The target is the UPF0225 protein GA0070604_3322 from Actinomycetes, and the binder is a nanobody whose residues are numbered sequentially along the chain shown.

Target sequence: MARRGAGRGAAEGASGACPCGTGRPYPDCCGPIHRGVSTAATAEALMRSRFSAFAVGDVDHLLRSWHSSTRPATLRLDPGLRWLRLEVLGSDRGGLFDTAGTVRFRAHYREAGRPGTLEEHSRFVREDGHWTYLDAVPDRP

Starting nanobody sequence: QVQLQESGGGLVQPGGSLRLSCAASGSISRFLSLGWYRQPPGKQREWVATINRFGILIYADSVKGRFAISRDNAKNTVYLQMNDLKPEDTAVYYCNARRGTTESWGQGTQVTVSS

Co-folded model of the target and the binder:
Amino acid sequence: MARRGAGRGAAEGASGACPCGTGRPYPDCCGPIHRGVSTAATAEALMRSRFSAFAVGDVDHLLRSWHSSTRPATLRLDPGLRWLRLEVLGSDRGGLFDTAGTVRFRAHYREAGRPGTLEEHSRFVREDGHWTYLDAVPDRP
Amino acid sequence: QVQLQESGGGLVQPGGSLRLSCAASGSISRFLSLGWYRQPPGKQREWVATINRFGILIYADSVKGRFAISRDNAKNTVYLQMNDLKPEDTAVYYCNARRGTTESWGQGTQVTVSS
């Protein structure tokens, strides 16, 4: 497969596979969603698209896919974190006909040259017909 | 419960720089958000900057472009680099960590910007 010369940075296309973990190439997976050509049909698809946005640095997609009640006015991504891949561990609701759902996942990253993982249980709701990220399900104390 | 301890405050001239550190007694990677707040003399505590678990950085308008929040998960430490300091930045600076309904606050470190 030919290497793509993109203006999006070196992390994009490093293996040819989309960072979101589907095994499909980024241009055939999350790329169209980031460009606004298609939308995520399920909460899981939205979660995958948001992880890929973290990995490729697409701040605009992160803001567009954020529920209006929890969306920051602006944001920056920590250049010290490199997001590598996503494992979806499970979900509850969030399907084509649902208006809310959750997704549990494990995200793999590198920070200061060291590998790490982060697990979160994220809430998603529809706003104006589109899936949006709401917030994390709170951990118990 | 995690304990937070700030350091790096002091007296500095306008235009100067300081770097605050916040050491945590446990892993910071599990907190939903880590941040800095400040309380100017005679005023209510106000938010300054936040970094969340995913490395999203958010700043108050008054410090945007001058302050930089960062973290080191391996050292369980959060930093606030403060550049181009102004007299109105004078305050006690507090480190904050949130997980679920639990919040933790440091004791505070004084920053004084005075000619």

All structures here are computational models, and whether each change helps or hurts binding is likewise a computed prediction that no experiment has checked.

Trial 1 combines Leu57Arg + Thr102Trp, and the pair comes out far behind the starting design in the prediction. Leu57 lies in CDR2. In the starting design its backbone pairs with the backbone of target Arg76, while its side chain rests against target Arg76 and Asp78. Thr102, in CDR3, has no steady contact with the target. With both substitutions the model finds no placement it can trust, so there are no new contacts to compare. One plausible factor is the loss of leucine's nonpolar side chain, but the trial cannot separate that from the added tryptophan. The starting design remains the incumbent.

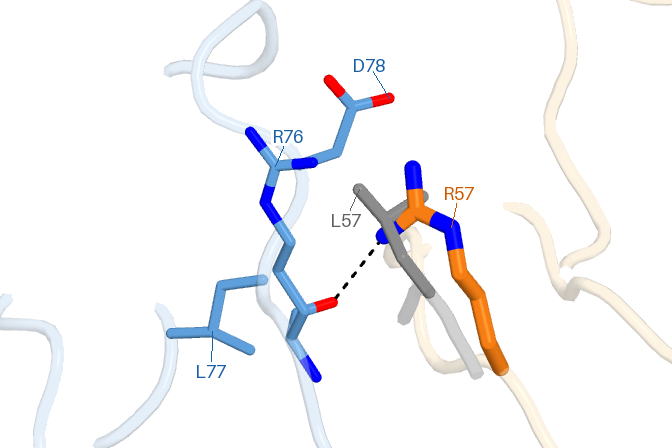
This close-up shows Leu57Arg, with the old side chain in gray, the new one in orange, and target residues Arg76, Leu77 and Asp78 in blue. Throughout, dashed lines are the polar contacts of just the one model drawn; only those that persist from model to model count as bonds in the text.

Trial 2 makes the single substitution Thr101Trp in CDR3, and predicted binding is greatly reduced. Thr101 makes no lasting contact with the target, so no existing interaction is given up directly. Even so, the variant has no reliable modelled pose. The contacts do not explain this; the sheer bulk of tryptophan, hard to accommodate in this loop, may be part of it. The incumbent is unchanged.

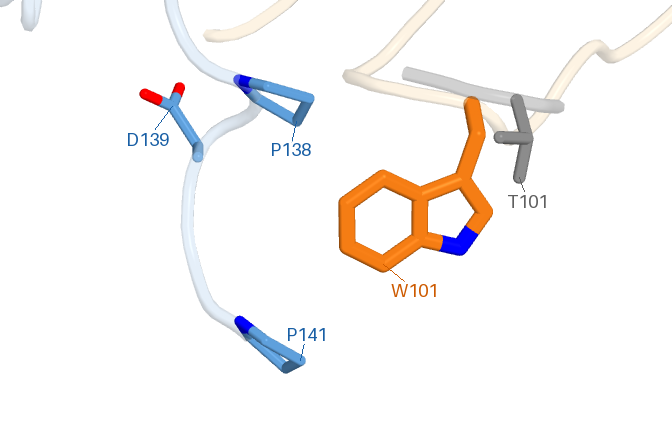
This close-up shows Thr101Trp with target residues Pro138, Asp139 and Pro141.

Trial 3 tests Gly55Tyr, which is computed to be strongly unfavorable. Gly55 sits in the middle of CDR2, where its backbone hydrogen-bonds with the backbone of target Asp78. With tyrosine there, the model no longer commits to a binding pose. Glycine has no side chain, so a likely reason is that the large tyrosine ring crowds a spot where the two chains run close together. The starting design stays in place.

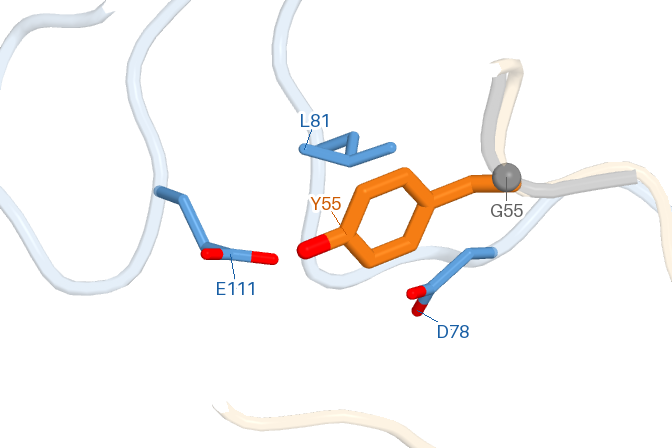
This close-up shows Gly55Tyr laid onto the earlier design's pose, with target residues Asp78, Leu81 and Glu111.

Trial 4 places a smaller, charged residue at the same position, Gly55Asp, and predicted affinity again falls sharply. The contact at stake is the same backbone pairing with target Asp78, and once more no dependable pose emerges. Here an acidic side chain is introduced next to an acidic target residue, so charge repulsion probably adds to the cost of having any side chain at this point. The incumbent carries on.

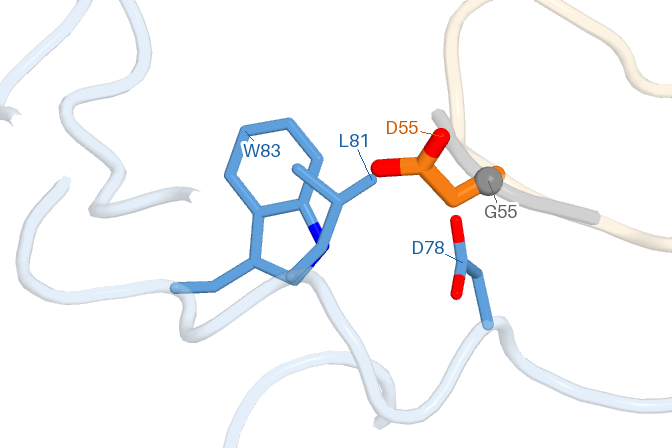
This close-up shows Gly55Asp laid onto the earlier design's pose, with target residues Asp78, Leu81 and Trp83.

Trial 5 is Gly100Asp in CDR3, and predicted binding is essentially unchanged. Gly100 has no steady contact in the incumbent. The new aspartate rests against target Pro138, and its side chain hydrogen-bonds to the backbone of target Asp139, yet it also brings its negative charge close to that residue's own. The gain and the repulsion may roughly cancel. With no improvement, the substitution is not carried forward.

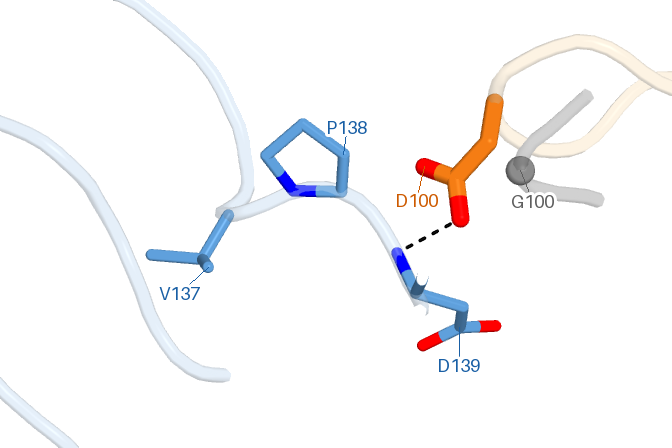
This close-up shows Gly100Asp with target residues Val137, Pro138 and Asp139.

Trial 6 joins Arg30Ile + Phe54Ile, and the pair comes out behind in the prediction, by a plain margin. Arg30, in CDR1, only grazes target Asp139, and isoleucine loses even that. The larger change is in CDR2. The binder's Phe54 packs against target Phe54, Trp83, Phe105, Leu118 and Glu120, whereas Ile54 keeps only target Phe54. Nearby, the binder's Ile56 also loses its packing on target Leu75. Isoleucine is probably too short to fill the space that phenylalanine occupied, though the two substitutions were not tested apart. The starting design is still the incumbent.

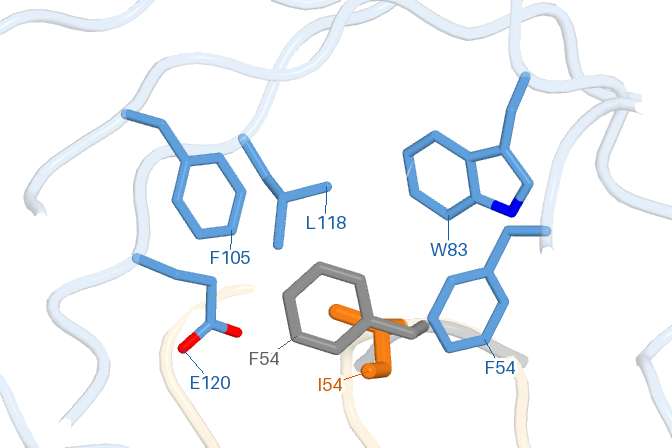
This close-up shows Phe54Ile with target residues Phe54, Trp83, Phe105, Leu118 and Glu120.

Trial 7 pairs Ile51Lys + Arg98Lys, and predicted binding is improved. Ile51, in CDR2, hardly meets target Asp78; Lys51 forms salt bridges with target Asp78 and Glu111. Position 98, in CDR3, has no steady contact before or after. Elsewhere, Arg53 gains a hydrogen bond with target Tyr133, and the binder's Phe54 shifts its packing onto Tyr133 while giving up target Trp83 and Phe105. The backbone hydrogen bond from Asn73 to target Glu111 is also lost. A positive charge between two acidic residues is a sensible explanation for the gain, but Arg98Lys was never tested alone. Both substitutions are kept, and this design becomes the incumbent.

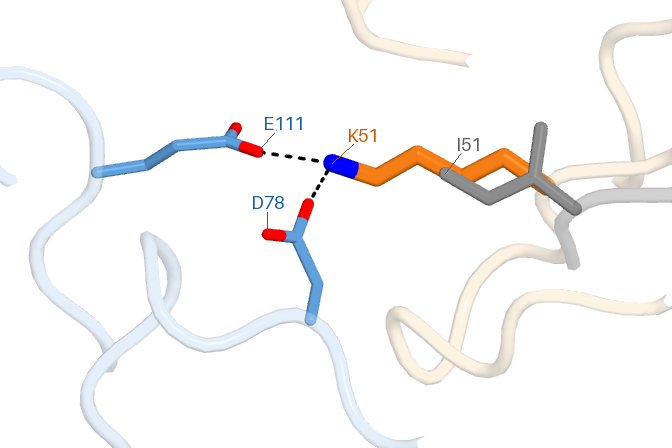
This close-up shows Ile51Lys with target residues Asp78 and Glu111.

Trial 8 combines Phe54Met + Ile56Val, both in CDR2, and the pair is predicted to be helpful. In the incumbent, the binder's Phe54 packs on target Phe54, Leu118, Glu120 and Tyr133. Met54 packs on target Phe54, Trp83, Phe105 and Leu118, and its backbone hydrogen-bonds to Trp83. Val56 retains the contacts of Ile56 with target Phe54, Trp66 and Leu75. Around them, Arg53 now packs on target Glu120, Leu57 on Leu77, and Ile58 on Pro72; in exchange, Lys51 loses its bridge to Glu111 and Arg53 its bond with Tyr133. Methionine's long, nonpolar side chain seems well matched to this greasy pocket, but the credit cannot be divided between the two substitutions. Both are carried forward in the new incumbent.

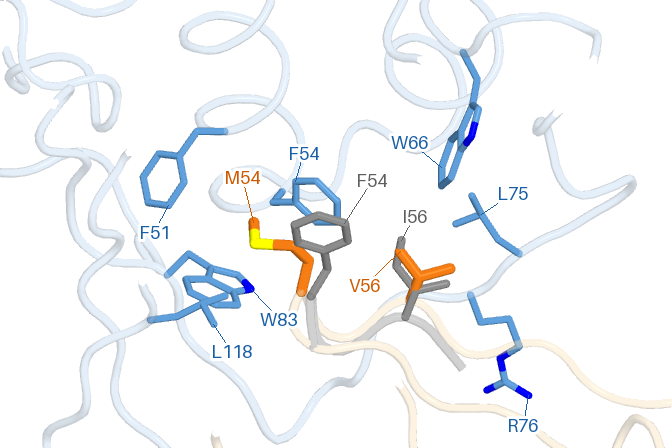
This close-up shows Phe54Met and Ile56Val with target residues Phe51, Phe54, Trp66, Leu75, Arg76, Trp83 and Leu118.

Trial 9 brings together Arg30Asp + Gly55Ile, and predicted affinity falls steeply. In the incumbent, Arg30 forms a salt bridge with target Asp139, and Gly55 keeps its backbone pairing with target Asp78. The variant gives no trustworthy pose. Aspartate at position 30 would replace an attraction to Asp139 with a repulsion, while isoleucine puts a bulky side chain where glycine had none; either could contribute, and the trial does not say which matters more. The incumbent stands.

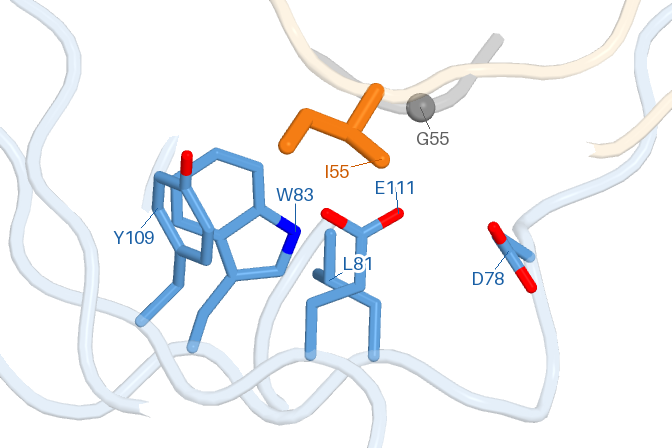
This close-up shows Gly55Ile with target residues Asp78, Leu81, Trp83, Tyr109 and Glu111.

Trial 10 tests Ser29Arg + Gly55Ala, and the result is far behind the incumbent in the prediction. Ser29, in CDR1, lightly touches target Leu118; Arg29 lightly touches Thr117 instead. Ala55 preserves the backbone pairing with target Asp78, and Leu32 gains packing on target Pro138. The losses lie close by: Arg53 gives up its packing and salt bridge with target Glu120, and Met54 its backbone hydrogen bond to Trp83. Even alanine's small methyl group may disturb this tight stretch of CDR2, but Ser29Arg could equally be involved. Neither substitution is kept.

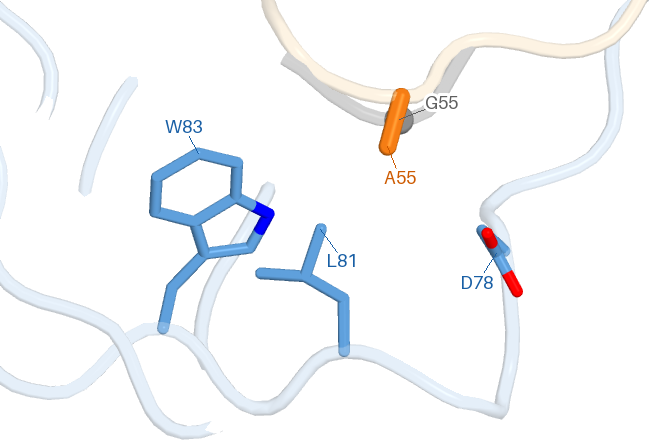
This close-up shows Gly55Ala with target residues Asp78, Leu81 and Trp83.

Trial 11 couples Lys51Asp + Gly55Tyr, which is computed to be very unfavorable. Lys51 holds a salt bridge with target Asp78, the same residue that pairs with the backbone of Gly55. No pose can be relied on once both are changed. Reversing the charge at position 51 sets acid against acid, a likely source of harm, although the tyrosine is changed at the same time. The incumbent remains.

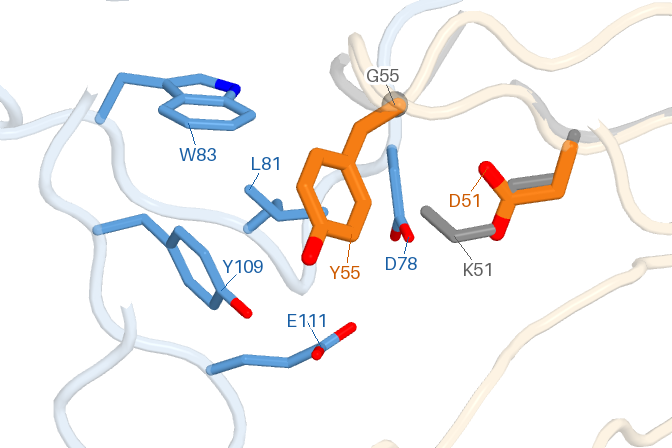
This close-up shows Gly55Tyr and Lys51Asp laid onto the earlier design's pose, with target residues Asp78, Leu81, Trp83, Tyr109 and Glu111.

Trial 12 makes Gly55Tyr on its own, with Lys51 left intact, and the substitution is predicted to be very harmful. This time there is a pose to read. Tyr55 keeps the backbone pairing with target Asp78, packs on Leu81, Trp83 and Tyr109, and hydrogen-bonds with Tyr109, while Arg53 gains a hydrogen bond to the backbone of Glu119. Against that, Met54 loses its backbone bond to Trp83, Val56 its packing on Trp66, and Leu57 its packing on Arg76. The ring probably makes its own contacts by displacing its neighbors, though the contacts alone do not account for so large a drop. The incumbent is retained.

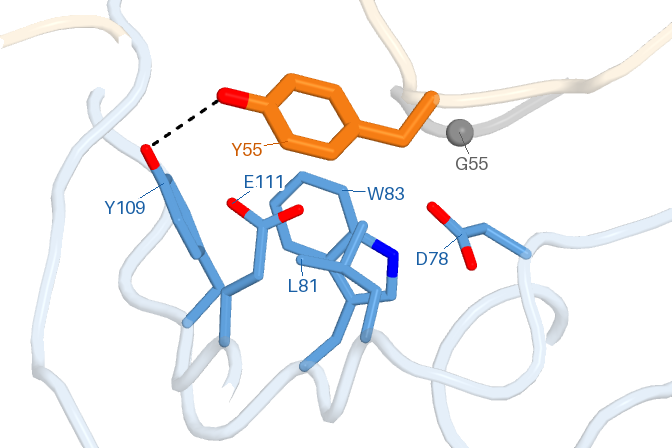
This close-up shows Gly55Tyr with target residues Asp78, Leu81, Trp83, Tyr109 and Glu111.

Trial 13 is Arg99Asn in CDR3, and it comes out ahead in the prediction. Arg99 has no steady contact with the target. Asn99 brushes target Pro138 and Asp139, and Leu32 in CDR1 now packs on Pro138. These are modest changes that only partly explain the gain; a shorter, uncharged side chain may simply sit more easily beside this loop. The substitution is carried forward, and the design becomes the incumbent.

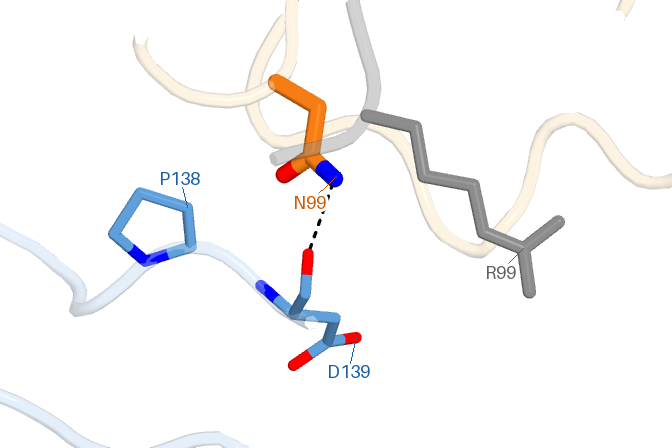
This close-up shows Arg99Asn with target residues Pro138 and Asp139.

Trial 14 joins Leu57Lys + Gly100Pro, and predicted binding is much reduced. Leu57 pairs through its backbone with target Arg76 and packs on Arg76, Leu77 and Asp78, while Gly100 only skims target Pro138. The variant has no convincing pose. Lysine gives up leucine's fully nonpolar character and adds a positive charge near Arg76, which may be unwelcome, but the effect of proline is not separated out. The incumbent holds.

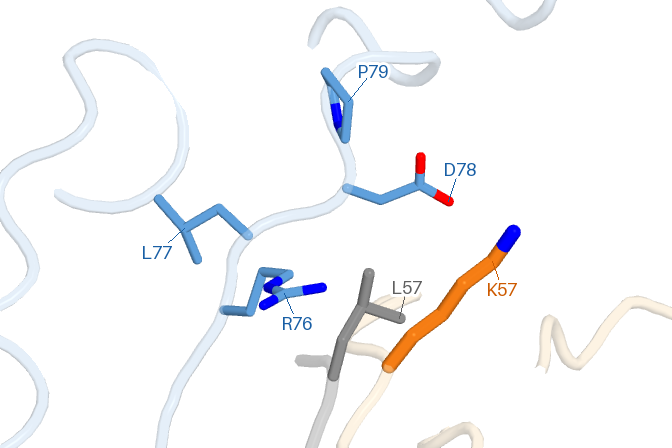
This close-up shows Leu57Lys with target residues Arg76, Leu77, Asp78 and Pro79.

Trial 15 pairs Leu57Gly + Gly100Asn, and the variant falls far behind in the prediction. The contacts at risk are those of the previous trial, and again the model offers no pose worth reading. Glycine removes the side chain that packs on target Arg76, Leu77 and Asp78, a plausible cause of the loss, with the contribution of Asn100 unresolved. Neither substitution is adopted.

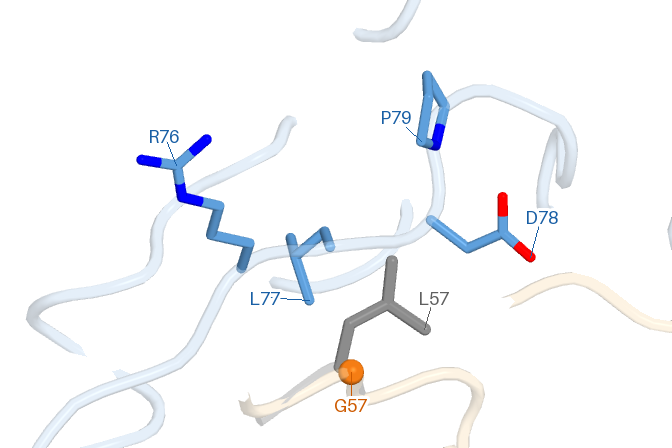
This close-up shows Leu57Gly laid onto the earlier design's pose, with target residues Arg76, Leu77, Asp78 and Pro79.

The best design overall is therefore the one from trial 13. It differs from the start by Ile51Lys, Phe54Met, Ile56Val, Arg98Lys and Arg99Asn, and is predicted to bind far better than the starting nanobody.

Final nanobody sequence: QVQLQESGGGLVQPGGSLRLSCAASGSISRFLSLGWYRQPPGKQREWVATKNRMGVLIYADSVKGRFAISRDNAKNTVYLQMNDLKPEDTAVYYCNAKNGTTESWGQGTQVTVSS

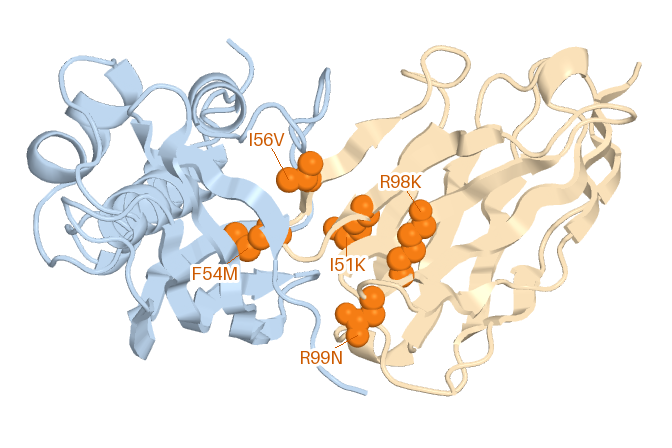
The whole final complex is shown with the target in pale blue, the binder in pale orange, and the side chains that differ from the start as orange spheres.

What this target wants, as far as the predictions go, is a CDR2 that combines nonpolar packing with well-placed positive charge. Position 54 faces target Phe54, Trp83, Phe105 and Leu118, and favors a side chain long enough to reach them: methionine appears in an improved design, and isoleucine in a weakened one, each alongside a second change. Position 56 suits a compact nonpolar residue, with valine keeping isoleucine's contacts on target Phe54, Trp66 and Leu75. Position 57 appears to need leucine, since arginine, lysine and glycine all accompany large losses, though always with a CDR3 change beside them.

Positive charge is favored where the target is acidic. Lys51 bridges to Asp78, Arg53 to Glu120 and Asp139, and Arg71 to Glu111. Acidic residues at positions 51 and 30 appear only in variants that fare far worse, but always together with a change at Gly55, so their own cost is unknown.

The clearest warning concerns Gly55. Tyrosine and aspartate are each predicted to be very harmful there on their own, and isoleucine and alanine fare no better in combination. The tyrosine of trial 12 also shows that extra contacts do not guarantee better predicted binding. In CDR3, which touches the target only lightly near Pro138 and Asp139, the predictions favor a small polar residue at position 99, tolerate aspartate at position 100, and advise against tryptophan at position 101.